Target, an imm11 family protein from Gammaproteobacteria: MNMYLLRVSEDYPEKLSLIYDHDASTDLTEFRKCHPVSETVTAKFSNRKKIDIEKLKRLDYIQSDGPPLISQRMAEVIKAHTDQVELSPASVMIDGQMLDGYFVLNILTKKPCFDLARSDYRPTIDGMPEYGLRFYHVHSLPEKCLEGASIVRAQESLGEIFVSSELGEALTRSKISGLSLLDAHHGVDVY

Starting binder, a 65-residue minibinder: MSKKIEYVATYLDNLVVNFKQSIKEKLEMLKRFKKRIKKLKLTKEEKKIVKLLIKEAKKEIKKRK

Folding the sequences together gives this model.
């Protein structure tokens, strides 16, 4: 009965990572605020090196240097469990070919998820915690911390995504690829 | 924290933690990022913070996984 930490899968193919056009797209920080983006989202992803498009299409959770990018299939699983997300169509251009059916996932809820007393972390900049914390090892709180939410960002580190046990099991049953669901209650190394 | 610093911190955290690439690829991405942020017109105080954030990110990236 524990929630899951959602990560890009450990065996994610490095060559299938995309780049986000940070100059022509919605500011990355808009997707860390946990509320709707006030402007129309523009999210442009492309490849830097040649990619096997058919292998990319088999992935549902797509690694990039931008916001979370998901397939239509993953979007449908999430929408069956919650309305606390905002899905925006993404522009995905691979070697001159536009691919349809991808979305930026904007998570609208944040909750305290970390058991800080059992976690190992420091200020990113010594003496300046206002510029962020670097976590090395995380223990999560029990799932009740979600207060019934299906997917949240961790208040303690907004880069981290948790899903309820129910949503995590649905993602697994649907064979959603490109992600790993980790039991952080027993401790997880962050990288 | 200014919006420019927030963006830099967010990108660097994503690069260190959430973006699983080889050390070599992460360092190449960091190099391109350093070139991109020159366009942000950072104040002197902002430049000091950004240098510290980049130094920390580079150190964490080099801690082999």
């Amino acid at each position: 009965m524990n929630m899951y930490l959602l990560r890009v899968s450990e065996d994610y193919p490095e060559k299938l990572s995309l780049i986000y056009d940070h100059d022509a797209s919605t500011d990355l920080t808009e997707f860390r605020k946990c509320h709707p983006v006030s402007e129309t989202v523009t999210a442009k992803f492309s490849n830097r090196k040649k990619i096997d498009i058919e292998k990319l299409k088999r992935l549902d959770y797509i690694q990039s240097d931008g916001p979370p990018l998901i397939s239509q299939r993953m979007a449908e699983v999430i929408k069956a469990h919650t309305d606390q997300v905002e899905l925006s169509p993404a522009s995905v251009m691979i070697d001159g070919q536009m691919l349809d059916g991808y979305f930026v996932l904007n998570i609208l809820t944040k909750k305290p998820c970390f058991d800080l007393a059992r976690s190992d972390y420091r200020p990113t900049i010594d003496g300046m915690p206002e510029y962020g914390l670097r976590f090395y090892h995380v223990h999560s709180l029990p799932e009740k911390c979600l207060e019934g939410a299906s997917i949240v960002r961790a208040q303690e580190s907004l880069g981290e995504i948790f899903v309820s046990s129910e949503l995590g099991e649905a993602l697994t049953r649907s064979k959603i690829s490109g992600l790993s669901l980790l039991d952080a209650h027993h401790g997880v190394d962050v990288y | 924290m200014s919006k420019k610093i927030e963006y830099v911190a967010t990108y660097l955290d994503n690069l260190v933690v959430n973006f699983k690439q080889s050390i070599k690829e992460k360092l190449e991405m960091l190099k391109r990022f350093k070139k991109r942020i020159k366009k942000l017109k950072l104040t002197k105080e902002e430049k000091k913070i950004v240098k510290l954030l980049i130094k920390e990110a580079k150190k964490e990236i080099k801690k082999r996984k």

The binder has three helices. The first lies across target H22, L28, T29 and R32, and the loop after it meets target Q63, S64 and D65. The second passes target R48, while the third rests against target R122, I125, Y131 and Y191. All structures and binding effects here come from computation rather than experiment. Each design is compared with the parent, the best binder so far.

Q: Binder K65, at the end of the chain, makes no lasting contact with the target. Does K65→Y hurt predicted binding?

A: No, it is essentially unchanged. The tyrosine finds no steady partner either, which probably explains why trading a charge for a ring matters so little here. The starting binder remains the parent.

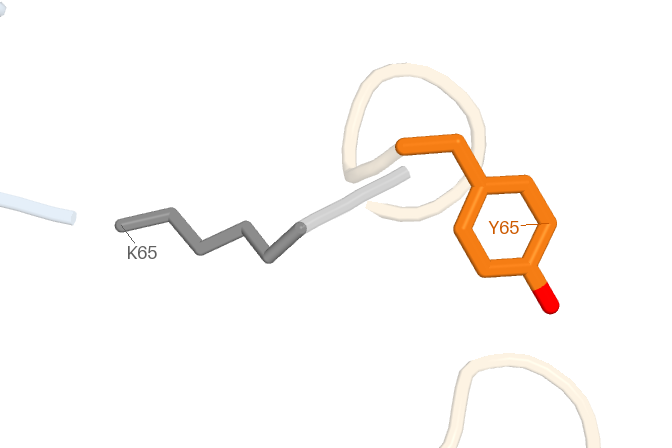
K65→Y, with the old side chain in gray and the new in orange; target residues, blue in close-ups, are too distant to appear. In every panel, a dashed line is a polar contact in that particular model; some don't hold up in repeat predictions, and the text doesn't count them.

Q: In helix 2, binder E25 forms a salt bridge with target R48, and binder R32 lies against that same arginine. In helix 3, E60 pairs with target R122 and hydrogen-bonds to Y136 and Y191. Are E25→D, R32→E and E60→L together likely to strengthen binding?

A: No, they are probably neutral, and the parent stays. D25 pairs with target K49, and E32 turns a like-charge encounter with target R48 into a salt bridge. L60 still touches target R134 and Y191 but loses R122 and Y136. Gains and losses may cancel, though this design cannot separate them.

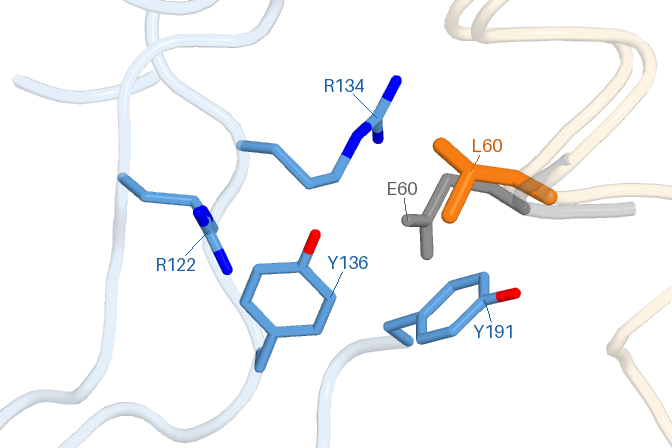
E60→L beside target R122, R134, Y136 and Y191.

Q: Binder E56, in helix 3, touches target T124 and forms salt bridges with R122 and R134. Would the E56→V variant be a stronger or a weaker candidate for binding?

A: Neither; it is predicted to be equivalent and is not kept. Valine retains only the contact with target T124. Binder E60 picks up a bridge to target R134, so a neighboring acid may partly cover for the missing charge.

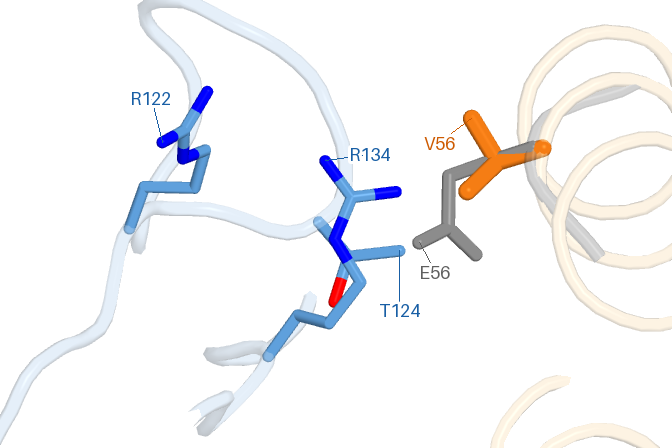
E56→V with target R122, T124 and R134.

Q: Binder L52, also in helix 3, rests on target I125. Does L52→M hurt binding?

A: No, computed binding is about the same. Methionine sits on the same isoleucine, suggesting that either nonpolar side chain can cover this hydrophobic spot. The parent keeps its leucine.

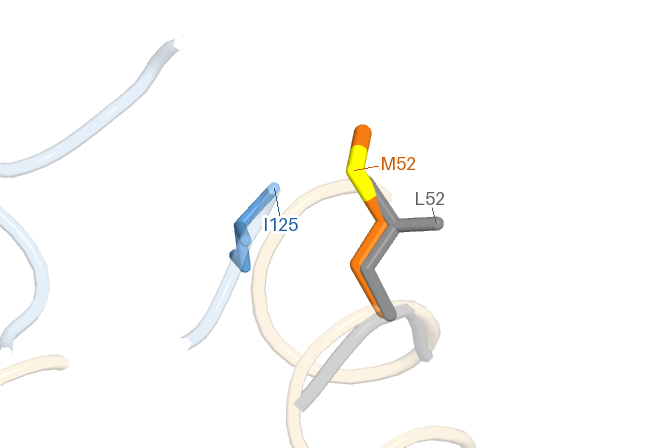
L52→M next to target I125.

Q: In helix 1, binder Y7 hydrogen-bonds to target H22 and touches L28, while binder N18 bonds to the backbone of target G159. In the following loop, F19 lies over target S17, Q63, S64 and D65. Are Y7→F, N18→T and F19→K likely to strengthen binding?

A: No, the predicted effect is neutral, and none is carried forward. Lacking a hydroxyl, F7 loses its hydrogen bond and meets target D27 instead. T18 only grazes the target, and K19 reaches target V8 and the like-charged R7. Meanwhile, binder N14 gains contacts with target L28, R32 and D65, which may offset the losses.

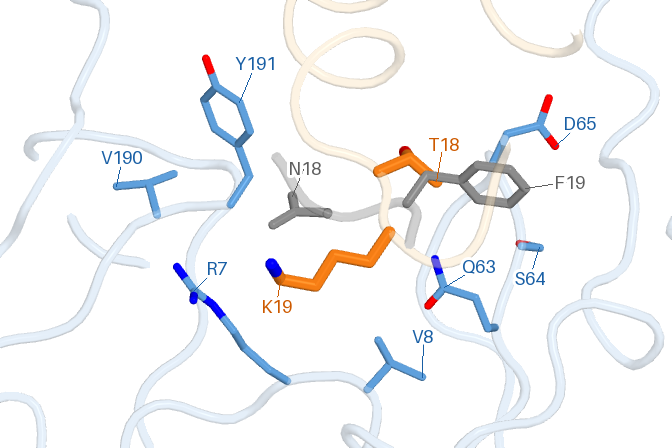
F19→K and N18→T among target R7, V8, Q63, S64 and D65.

Q: Binder Y11, in helix 1, nestles against target H22, L28 and D65 and hydrogen-bonds to that aspartate. Would the Y11→K variant be a stronger or a weaker candidate?

A: Weaker, according to the prediction, so the tyrosine stays. Lysine still touches target H22 and L28, even bonding to the histidine, but it loses D65 despite their opposite charges. The likely explanation is that a rigid ring both fills this space and holds a hydroxyl by the aspartate, which a flexible chain does not reproduce. A nearby acid is no guarantee of a salt bridge.

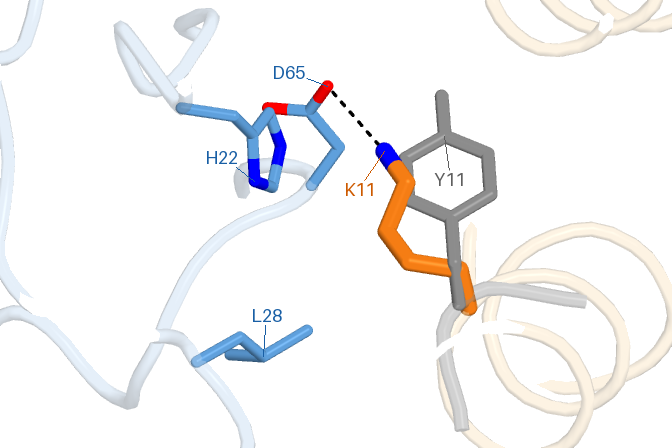
Y11→K with target H22, L28 and D65.

Q: Binder E25 pairs with target R48 but also sits near the like-charged target E14. Does E25→G hurt binding?

A: No, modelled binding is essentially unchanged. Glycine loses the salt bridge and only brushes target E14. Removing an attraction and a repulsion together may leave little net effect. The parent is retained.

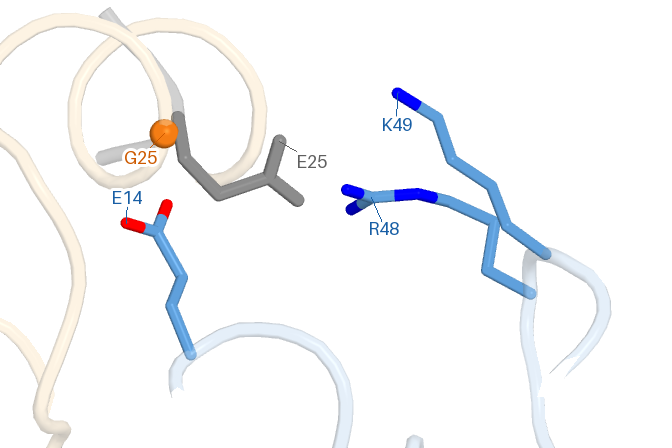
E25→G near target E14, R48 and K49.

Q: Binder N14, in helix 1, makes only glancing contact with target R32, S64, D65 and G66. Is N14→I likely to strengthen binding?

A: Yes, binding is predicted to improve, and this design becomes the parent. Isoleucine settles against target L28 and D65, on the patch that binder Y11 also uses. A branched nonpolar side chain probably fills space that asparagine leaves loose, without the cost of stripping water from an amide. Nearby, binder N18 shifts its hydrogen bond from target G159 to target R32.

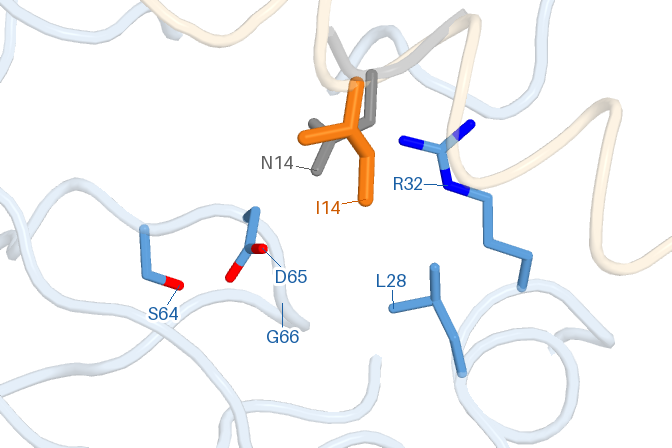
N14→I among target L28, R32, S64, D65 and G66.

Q: Binder Q21, in the loop after helix 1, touches target E14 and hydrogen-bonds to its backbone and to target S17. Would the Q21→L variant be a stronger or a weaker candidate?

A: Neither; the two are computed to be equivalent, and Q21 stays. Leucine keeps the contact with target E14 but loses the hydrogen bonds. Those bonds may be worth little more than the ones water would supply.

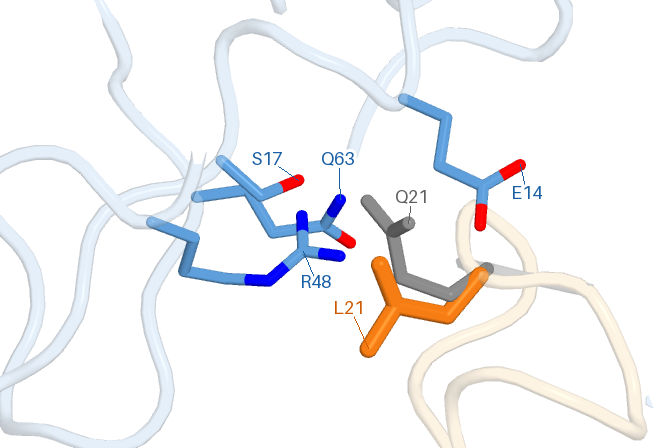
Q21→L with target E14, S17, R48 and Q63.

Q: Binder N18 now hydrogen-bonds to target R32, and binder F19 touches target S17, Q63 and S64. Near the binder's end, R64 leans on target Y191. Do N18→H, F19→M and R64→Q hurt binding?

A: No, they are predicted to help, and all three join I14 in the new parent. H18 lies against target R7, G159 and E160 and bonds to the G159 backbone. M19 follows target Q63, S64 and D65, while Q64 stays on target Y191. Histidine's polar ring and methionine's flexible chain may fit this surface better, but no single replacement can be given the credit.

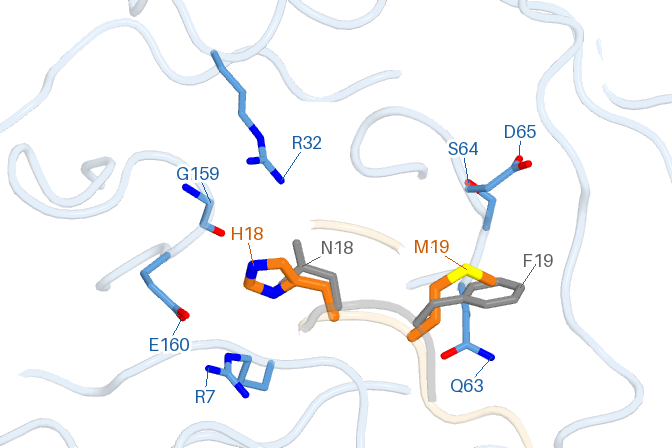
N18→H and F19→M amid target R7, R32, Q63, S64, D65, G159 and E160.

Q: Binder Y7 contacts target H22 and L28; binder H18 contacts target R7, G159 and E160; and binder E60 engages target R122, Y136 and Y191. Are Y7→H, H18→Q and E60→Q likely to strengthen binding?

A: No, they are expected to be neutral, so the parent stands. H7 keeps target L28 and bonds to D27, Q18 bonds to target E160, and Q60 holds only target Y191. New hydrogen bonds may make up for lost contacts. The result also suggests that a ring at binder position 18 is not indispensable.

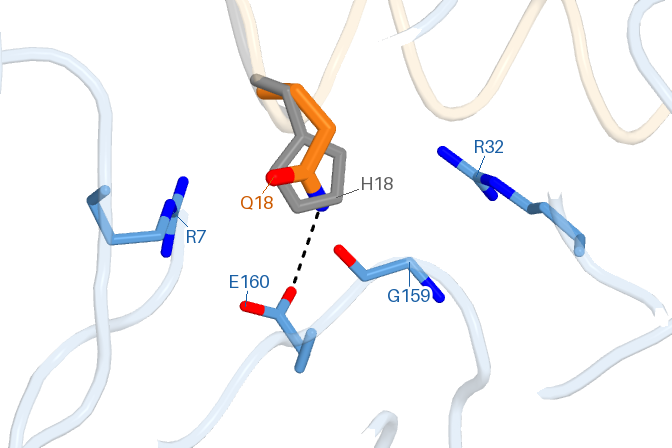
H18→Q with target R7, R32, G159 and E160.

Q: Binder I14 sits against target L28 and D65. Would the I14→V variant be a stronger or a weaker candidate?

A: Neither; its predicted binding matches the parent's, and I14 is retained. The shorter valine keeps target D65 but no longer reaches L28, while binder T10 regains contact with target T29. A branched nonpolar side chain therefore seems to matter more here than the reach to target L28.

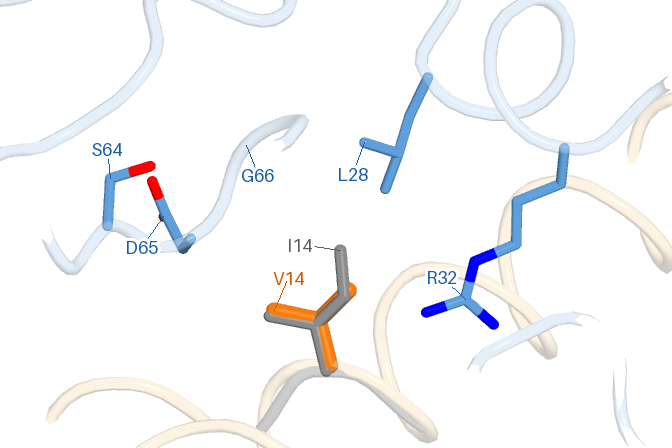
I14→V among target L28, R32, S64, D65 and G66.

Q: Binder D13, in helix 1, forms a salt bridge with target R32, and K39, in helix 2, forms one with target D23. In helix 3, L53 touches target I125. Do D13→Y, K39→D and L53→W hurt binding?

A: Yes, they weaken predicted binding and are discarded. Y13 spreads over target R32, T124, G132 and G159 and bonds to S157 and E160. W53 covers target I125, M128 and Y131. However, the original salt bridges disappear, D39 has no stable partner, and binder I5 loses target Y131. Lost charge pairing or crowding by the large rings may outweigh the added contact, but the cause cannot be assigned to one replacement.

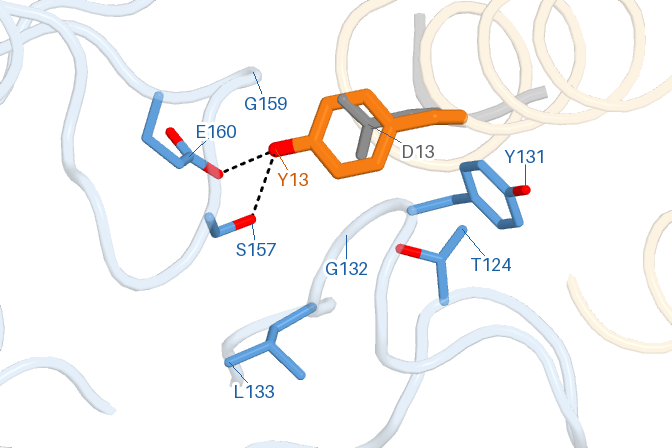
D13→Y with target T124, Y131, G132, S157, G159 and E160.

Q: Binder M1, just ahead of helix 1, rests on target Y131. Is M1→L likely to strengthen binding?

A: No, it is probably neutral, and the parent is unchanged. Leucine meets the same ring, which presumably accepts either nonpolar side chain.

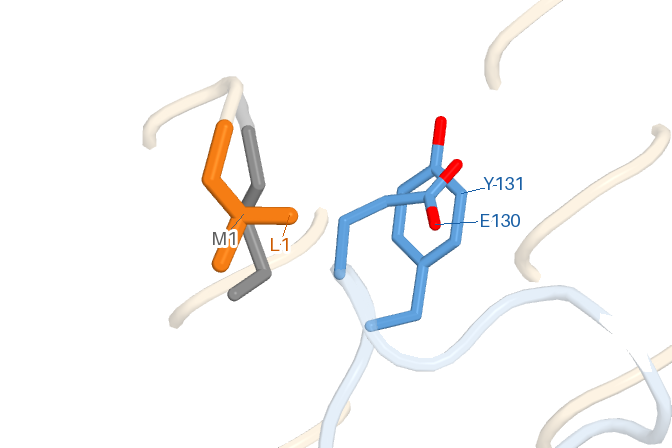
M1→L beside target E130 and Y131.

Q: Binder I5, in helix 1, also touches target Y131. Would the I5→K variant be a stronger or a weaker candidate?

A: Neither; it is predicted to be equivalent and is not adopted. Lysine lies along target Y131 and adds a hydrogen bond to it. Its long carbon chain may stand in for isoleucine, with the extra bond bringing little net benefit.

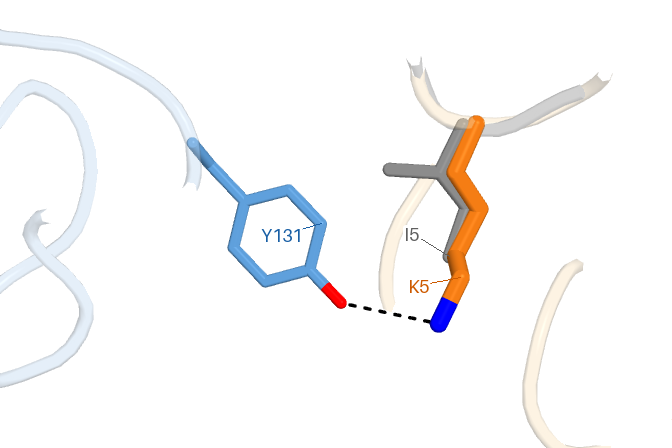
I5→K next to target Y131.

The best design overall carries N14→I, N18→H, F19→M and R64→Q, and it is predicted to be a far better binder than the starting sequence.

Final binder: MSKKIEYVATYLDILVVHMKQSIKEKLEMLKRFKKRIKKLKLTKEEKKIVKLLIKEAKKEIKKQK

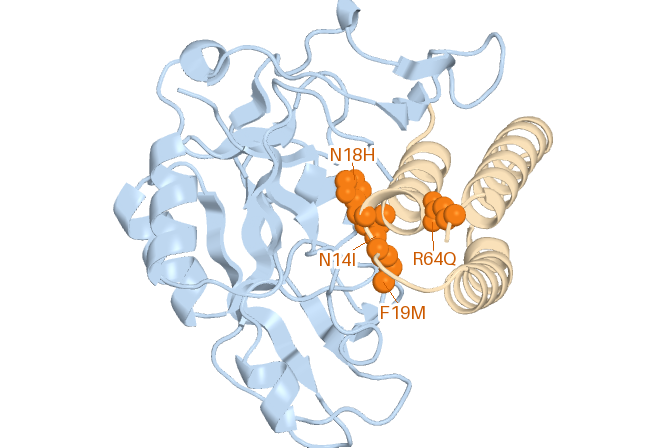
The final complex, with the target in pale blue, the binder in pale orange and the side chains that differ from the start as orange spheres.

The predictions favor a binder whose first helix fits closely over target L28 and D65. On the binder, that means tyrosine at position 11 and a branched nonpolar residue, isoleucine or valine, at 14. They also favor binder H18, M19 and Q64 as a set, with histidine by target G159 and E160, methionine along target Q63 to D65, and glutamine on target Y191.

Binder positions 1, 5 and 52 tolerate alternatives that preserve contact with target Y131 or I125, and positions 21, 25 and 56 can each give up polar interactions at little predicted cost. The predictions argue against lysine at binder position 11, and against combining large rings at 13 and 53 with an acid at 39, even though those rings touch more of the target.